# Fitting an antibody to the helix, strand and loop of a HicA toxin

This site poses a problem of mixed chemistry. Lysines sit beside leucines on a helix, a neighboring strand presents a methionine and free backbone groups, and a proline-threonine loop follows. A binder has to cover the nonpolar patches while leaving charges and hydrogen-bonding groups with partners or water.

The target was a type II toxin-antitoxin HicA family toxin from a Deltaproteobacteria bacterium: MNYTGKHLTKAALKLGYMIKEGGKHILVFDPTTGRLISIFPRGKIKKKGTLAAILKQLGVTEAELKNLI

The starting antibody Fv was: VH: QVQLKESGPGLVQPSQTLSLTCTVSGFSLTDDYVNWVRQATGRGLEWMGGVLAAGRTYYNSALKSRLTITRDTSKSQVFLKMHSLQSEDTATYYCAREEVSDETTIYAMDAWGQGTTVTVSS VL: DIQMTQSPASLSASLGETVTIECRASEDIKKFLAWYQQKPGKSPQLLIYNADTLYTGVPSRFSGSGSGTQYSLKINSLQSEDVASYFCQHSFPKQQTFGGGTKLELK

In silico complex, binder last:
Amino acid sequence: MNYTGKHLTKAALKLGYMIKEGGKHILVFDPTTGRLISIFPRGKIKKKGTLAAILKQLGVTEAELKNLI
Amino acid sequence: QVQLKESGPGLVQPSQTLSLTCTVSGFSLTDDYVNWVRQATGRGLEWMGGVLAAGRTYYNSALKSRLTITRDTSKSQVFLKMHSLQSEDTATYYCAREEVSDETTIYAMDAWGQGTTVTVSS
Amino acid sequence: DIQMTQSPASLSASLGETVTIECRASEDIKKFLAWYQQKPGKSPQLLIYNADTLYTGVPSRFSGSGSGTQYSLKINSLQSEDVASYFCQHSFPKQQTFGGGTKLELK
């Protein structure tokens, strides 16, 4: 399945993360500490390794991501 | 349209547990956040806590030790329980929706219930 | 926890005046700042979110500005229906705090 930054943003928001746009990227902040935890483009996430890193940063599996989007 | 309505007892005794229900319509609890806010007569607003779309809860650190927020998504209800009530807990209690949208991120309470007044007898 | 200091606590102004209400955060809140209006006997209503974005249906005489730790609400051309209490509120991080409020009255 091809994931975009829009899919990841929807999931992050449902999980309670805070979102800001920083130019062509989406910035994700921890809702408890306010620290930046992930950065990804709005467009397609082309590499599986990049997707895996983002999912780890959000604290979810791909199955959990699919249920949030 | 989006509506929230608070319900529960208007009068409670000190040391008892407050139980309030927020019944929502016009949105799903799995899509948006719901917060609880209270206001003592003639005073400011105090955020108490909330439940996020994915189900995680957050609490005001000053209230966390005696406050529990839960929900029943199938009944469109959010619950507030607060133990060890004291006279300073006399207030109007509101529930409010925080809309979650990837097109417009508001991060604010855009729809409010009418509030329910709770008096803690002395 | 982030503390919000709102000033003034009360304000009297005449119809047609421009008024400004200030809100200061103890730490950078990255424009995660909202303004609410509460008319007597009513629930609060959202006016402005993300520091400077007008909520749907709010008159354009309301505006917000600021960044970092310093934020302002401006009401241009004050009208009688603007008599209310006004509150700022941060939402970053999720330990949310309201300012102490500003009660606006007509002279």

All structures and outcomes here were computed by a structure prediction model, and none was measured experimentally. H: and L: mark the antibody's heavy and light chains, each numbered sequentially, and unprefixed residues belong to the target. Each variant was built on the running best and compared with it.

## The strand and the P31 loop

L:K31Q left predicted affinity essentially unchanged and was not kept. Lysine and glutamine alike only grazed K20 from CDR-L1, so the charge here seemed to matter little.

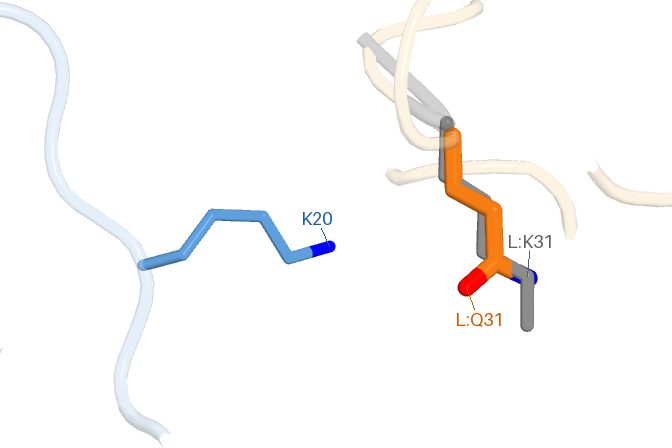
L:K31Q near K20, with the old side chain gray, the new one orange and target residues blue. Throughout, dashed lines are the polar contacts of just the one model drawn; only those that persist from model to model count as bonds in the text.

H:Y58F/L:K94R was favored by the calculation and became the running best. In CDR-H2, phenylalanine lay against P31 as tyrosine had. In CDR-L3, arginine preserved the backbone hydrogen bond to P31 but left M18, while H:R56 gained a hydrogen bond to T32. Neither substitution could be credited alone.

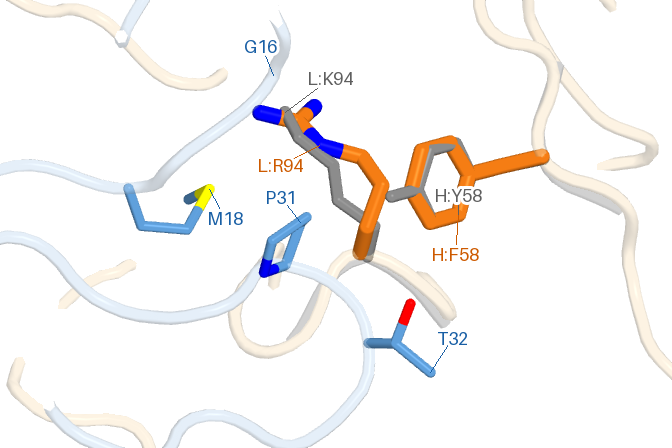
L:K94R and H:Y58F with G16, M18, P31 and T32.

H:A53V/H:A54K/H:V100A/L:P93A sharply decreased predicted affinity. The original residues had touched K14, L15, L13 and the T32–T33 pair, respectively. The variant could not be placed reliably on the target, so the damage could not be traced to any one substitution.

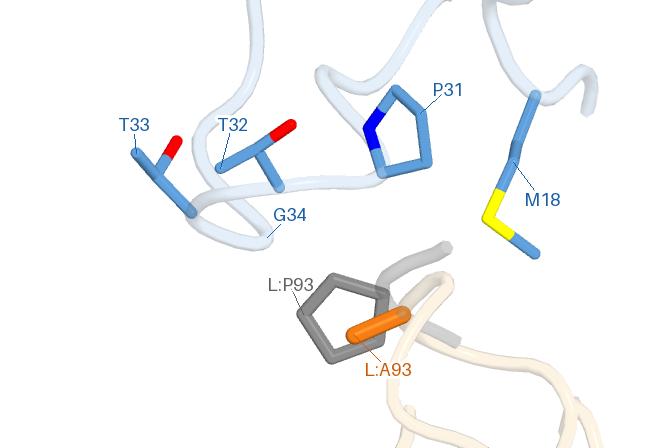
L:P93A with P31, T32 and T33.

## The helix end and the adjoining strand

The calculation strongly disfavored H:L52D/L:S91G. Leucine in CDR-H2 had rested against G16, whereas aspartate found no lasting partner, and H:F58 came away from P31. Position L:91 brushed M18 either way. A carboxylate probably suited the helix end poorly, although glycine may also have loosened CDR-L3.

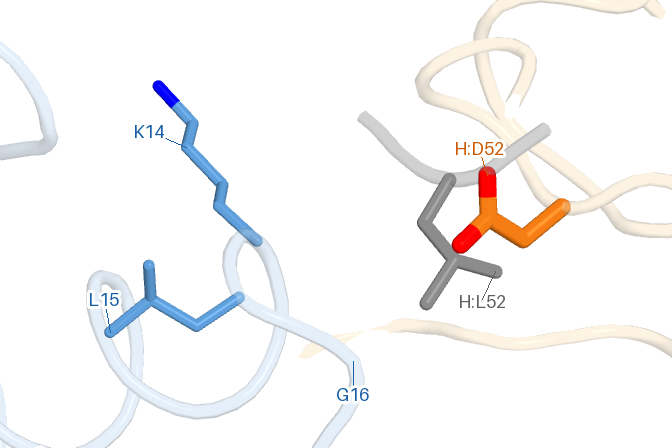
H:L52D beside K14, L15 and G16.

With H:Y33G/H:R56H/H:Y107R/L:F32Y, predicted affinity fell steeply. In CDR-H3, H:Y107 had covered L13 and M18 and hydrogen-bonded to the I19 backbone, but arginine retained only M18. H:G33 lost L13, H:H56 traded the T32 bond for contact with L15, and L:Y32 lost K20. Losing the tyrosine that spanned helix and strand was one plausible cause.

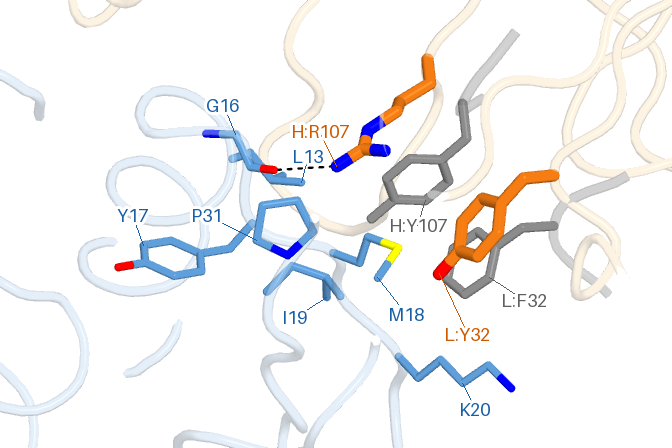
H:Y107R and L:F32Y with L13, M18, I19 and K20.

H:A54S/H:F58Y was disfavored by the calculation. In CDR-H2, alanine had nestled against L15 and formed a backbone hydrogen bond with K14, while serine only skimmed both. The restored tyrosine still met P31. The weakened hold on the helix end may have explained the decline.

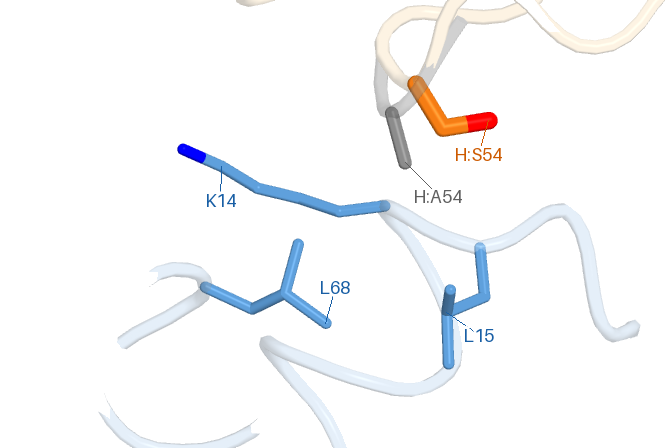
H:A54S near K14, L15 and L68.

H:D31L made no appreciable difference to predicted affinity and was set aside. CDR-H1 lost its salt bridge to K14, which leucine scarcely reached, but H:D102 formed one with K10, perhaps in compensation.

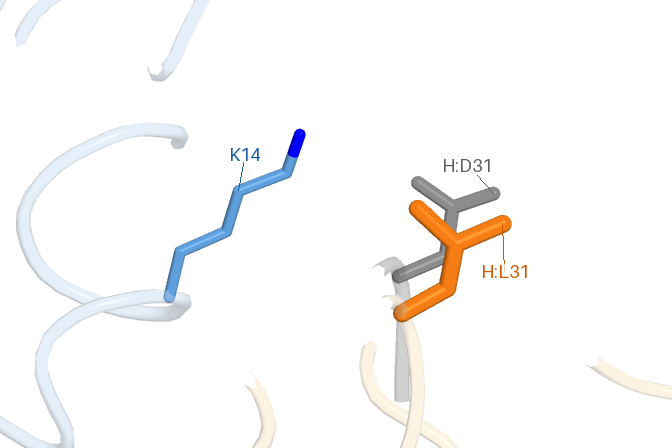
H:D31L beside K14.

H:A54S/L:R94K brought a large decrease in predicted affinity. This time serine kept alanine's contacts and added a hydrogen bond to the K14 backbone, and lysine held P31 as arginine had. Elsewhere, the H:D31–K14, H:L52–G16 and H:R56–T32 contacts disappeared. The local contacts did not explain the result, and because both serine variants also reverted an earlier substitution, serine's own cost remained uncertain.

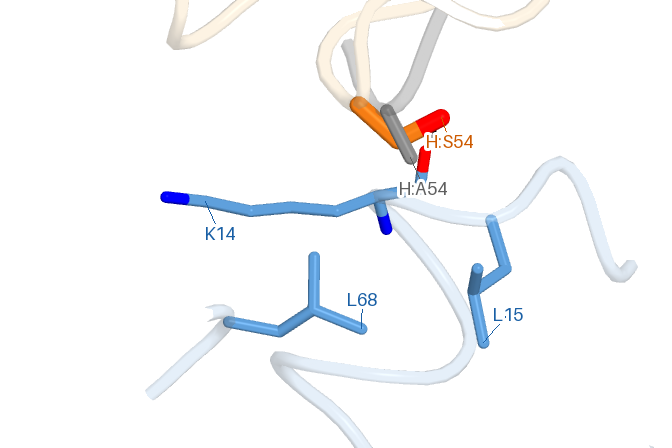
H:A54S with K14, L15 and L68.

## The heavy chain along the helix

H:Y33G, on its own, increased predicted affinity and was carried forward. Removing this CDR-H1 ring sacrificed contact with L13 and a hydrogen bond to its backbone. However, H:A54 settled against K14, and H:R56 and L:R94 bonded to the backbones of L15 and G16. The tyrosine may have kept its neighbors from the helix end. Glycine was thus unlikely to have caused the earlier four-substitution decline by itself.

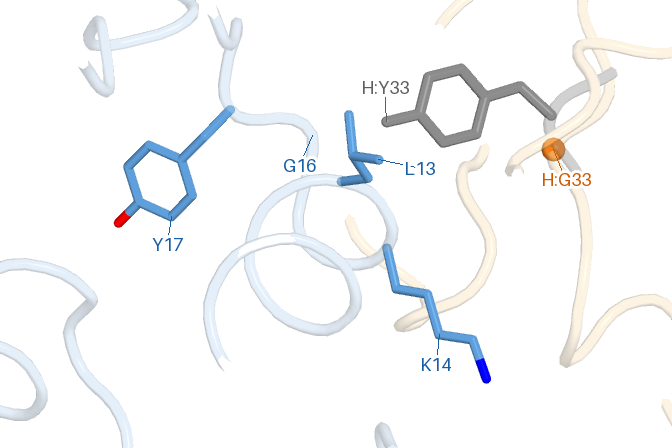
H:Y33G with L13, K14 and G16.

The calculation favored H:G33H/H:S101G, which became the running best. Histidine recovered the bond to the L13 backbone and leaned on K14, perhaps fitting where the larger tyrosine had crowded. H:G101 remained marginal to L13, like the serine before it, while H:E103 reached K6. Added flexibility in CDR-H3 could also have contributed.

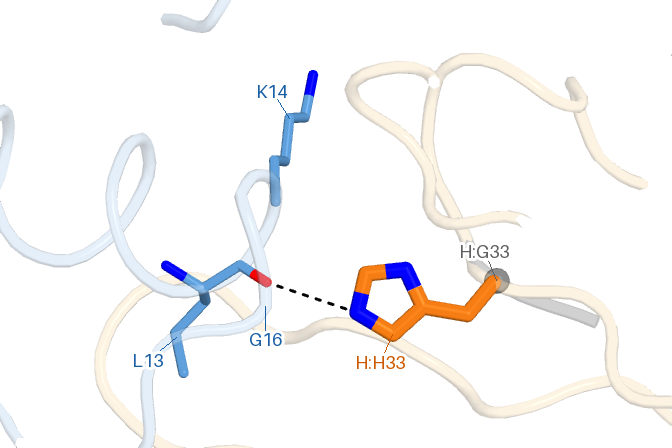
H:G33H with L13, K14 and G16.

Predicted affinity held about level with H:E103M/L:F32Y, which was not adopted. Methionine exchanged the K6 salt bridge for nonpolar contact with K6, T9 and I26. Tyrosine stayed on M18 and swapped K20 for a bond to the I19 backbone. These trades may simply have balanced.

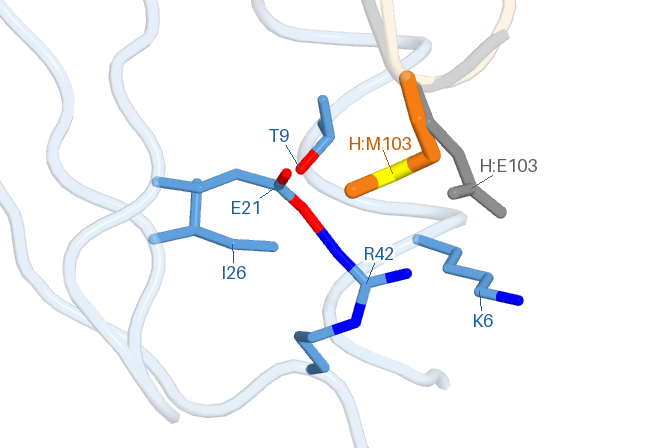
H:E103M with K6, T9 and I26.

H:L52E/H:R56W was heavily disfavored by the calculation. Leucine had lightly touched K14 through G16, and arginine had lain along L15, bonding to its backbone. No dependable binding arrangement emerged for the variant. Backbone carbonyls at a helix end generally welcome positive charge, so adding an acid while removing arginine plausibly worked against the site.

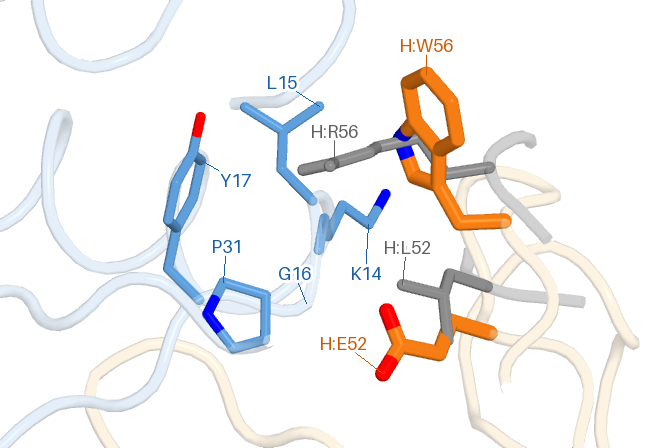
H:R56W and H:L52E around K14, L15 and G16.

## The light-chain loops and CDR-H2

H:T105S/L:K30Y/L:F32L/L:F92D raised predicted affinity and became the running best, with a shifted pose. L:Y30 gave up lysine's contacts with K20 and F29 to cover M18, T33 and G34 and bond to the T33 backbone. L:L32 kept M18 and moved from K20 to P31. L:D92 left phenylalanine's place against M18, F29 and G34 and hydrogen-bonded to T32, including its backbone.

H:S105 drew back from L13, and H:H33 lost its bond there, while H:R56 and H:Y107 bonded to the backbones of G59 and Y17. The light-chain substitutions seemed to work together, with tyrosine taking over nonpolar cover as aspartate satisfied the polar loop.

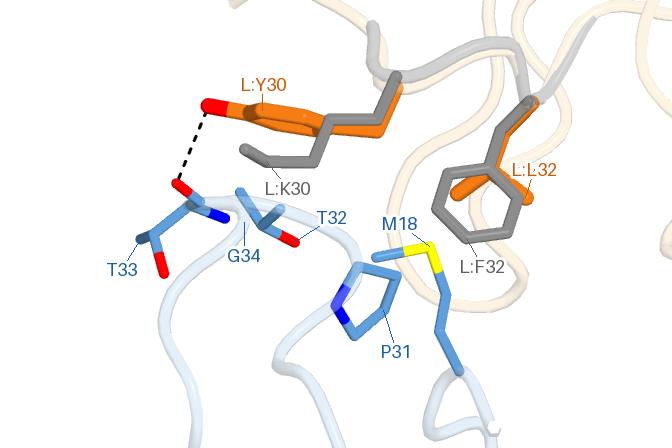
L:K30Y and L:F32L with M18, P31, T33 and G34, the old binder laid onto the new pose.

Predicted affinity dropped markedly with H:L52Y/H:T104L. Tyrosine kept leucine's contact with L15 and added G16, but L:R94 lost its bond to the L15 backbone. Position H:104 stayed at the fringe of L13. The ring may have displaced the arginine, though the pair left this unproven.

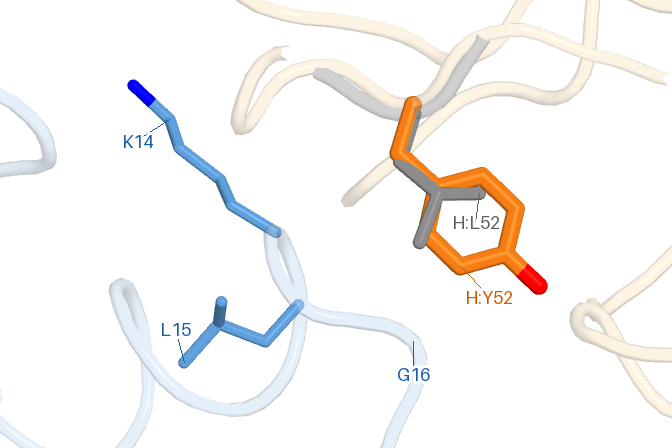
H:L52Y with K14, L15 and G16.

L:Y30V/L:L32F was strongly disfavored by the calculation. Valine retained none of tyrosine's contacts with M18, T33 and G34, whereas phenylalanine touched M18 and P31 just as leucine had. The missing tyrosine was therefore the likelier cause.

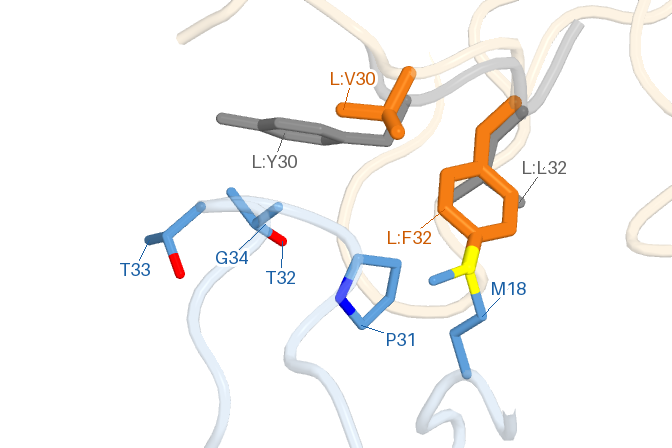
L:Y30V and L:L32F with M18, P31, T33 and G34.

## The assembled interface

The best design overall carried H:Y33H/H:Y58F/H:S101G/H:T105S/L:K30Y/L:F32L/L:F92D/L:K94R. Its interface was modelled with confidence, and its predicted affinity was far above the starting design's.

Its sequences were: VH: QVQLKESGPGLVQPSQTLSLTCTVSGFSLTDDHVNWVRQATGRGLEWMGGVLAAGRTFYNSALKSRLTITRDTSKSQVFLKMHSLQSEDTATYYCAREEVGDETSIYAMDAWGQGTTVTVSS VL: DIQMTQSPASLSASLGETVTIECRASEDIYKLLAWYQQKPGKSPQLLIYNADTLYTGVPSRFSGSGSGTQYSLKINSLQSEDVASYFCQHSDPRQQTFGGGTKLELK

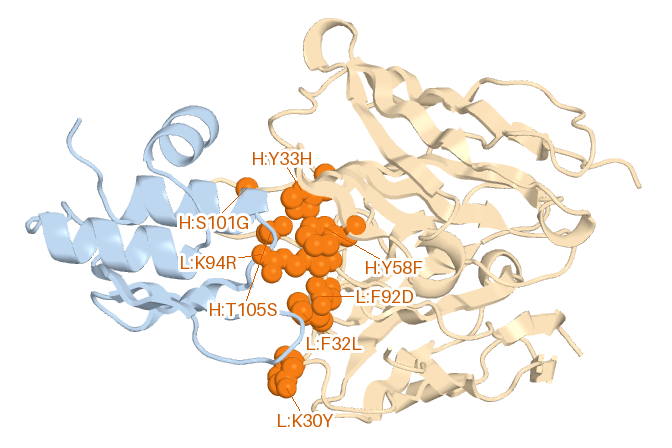
The final complex, with the target pale blue, the binder pale orange and side chains differing from the start as orange spheres.

## What the predictions favor

At the helix end, the predictions favored compact residues around K14 and L15: histidine at H:33, leucine at H:52 and alanine at H:54. Arginines at H:56 and L:94 supplied donors to backbone groups, with H:R56 also pairing with E64. H:V100 covered L13, and H:Y107 bonded to the strand backbone. Across M18 and the P31–G34 loop, the favored combination was tyrosine at L:30, leucine at L:32 and aspartate at L:92, beside L:P93.

Acids at H:31, H:102 and H:103 paired with K14, K10 and K6, although those at H:31 and H:103 appeared replaceable. The predictions argued against tyrosine at H:33. Less directly, since these came in combinations, they also argued against acids or a bulky ring at H:52, serine at H:54, removing H:R56 or H:Y107, and shortening L:Y30.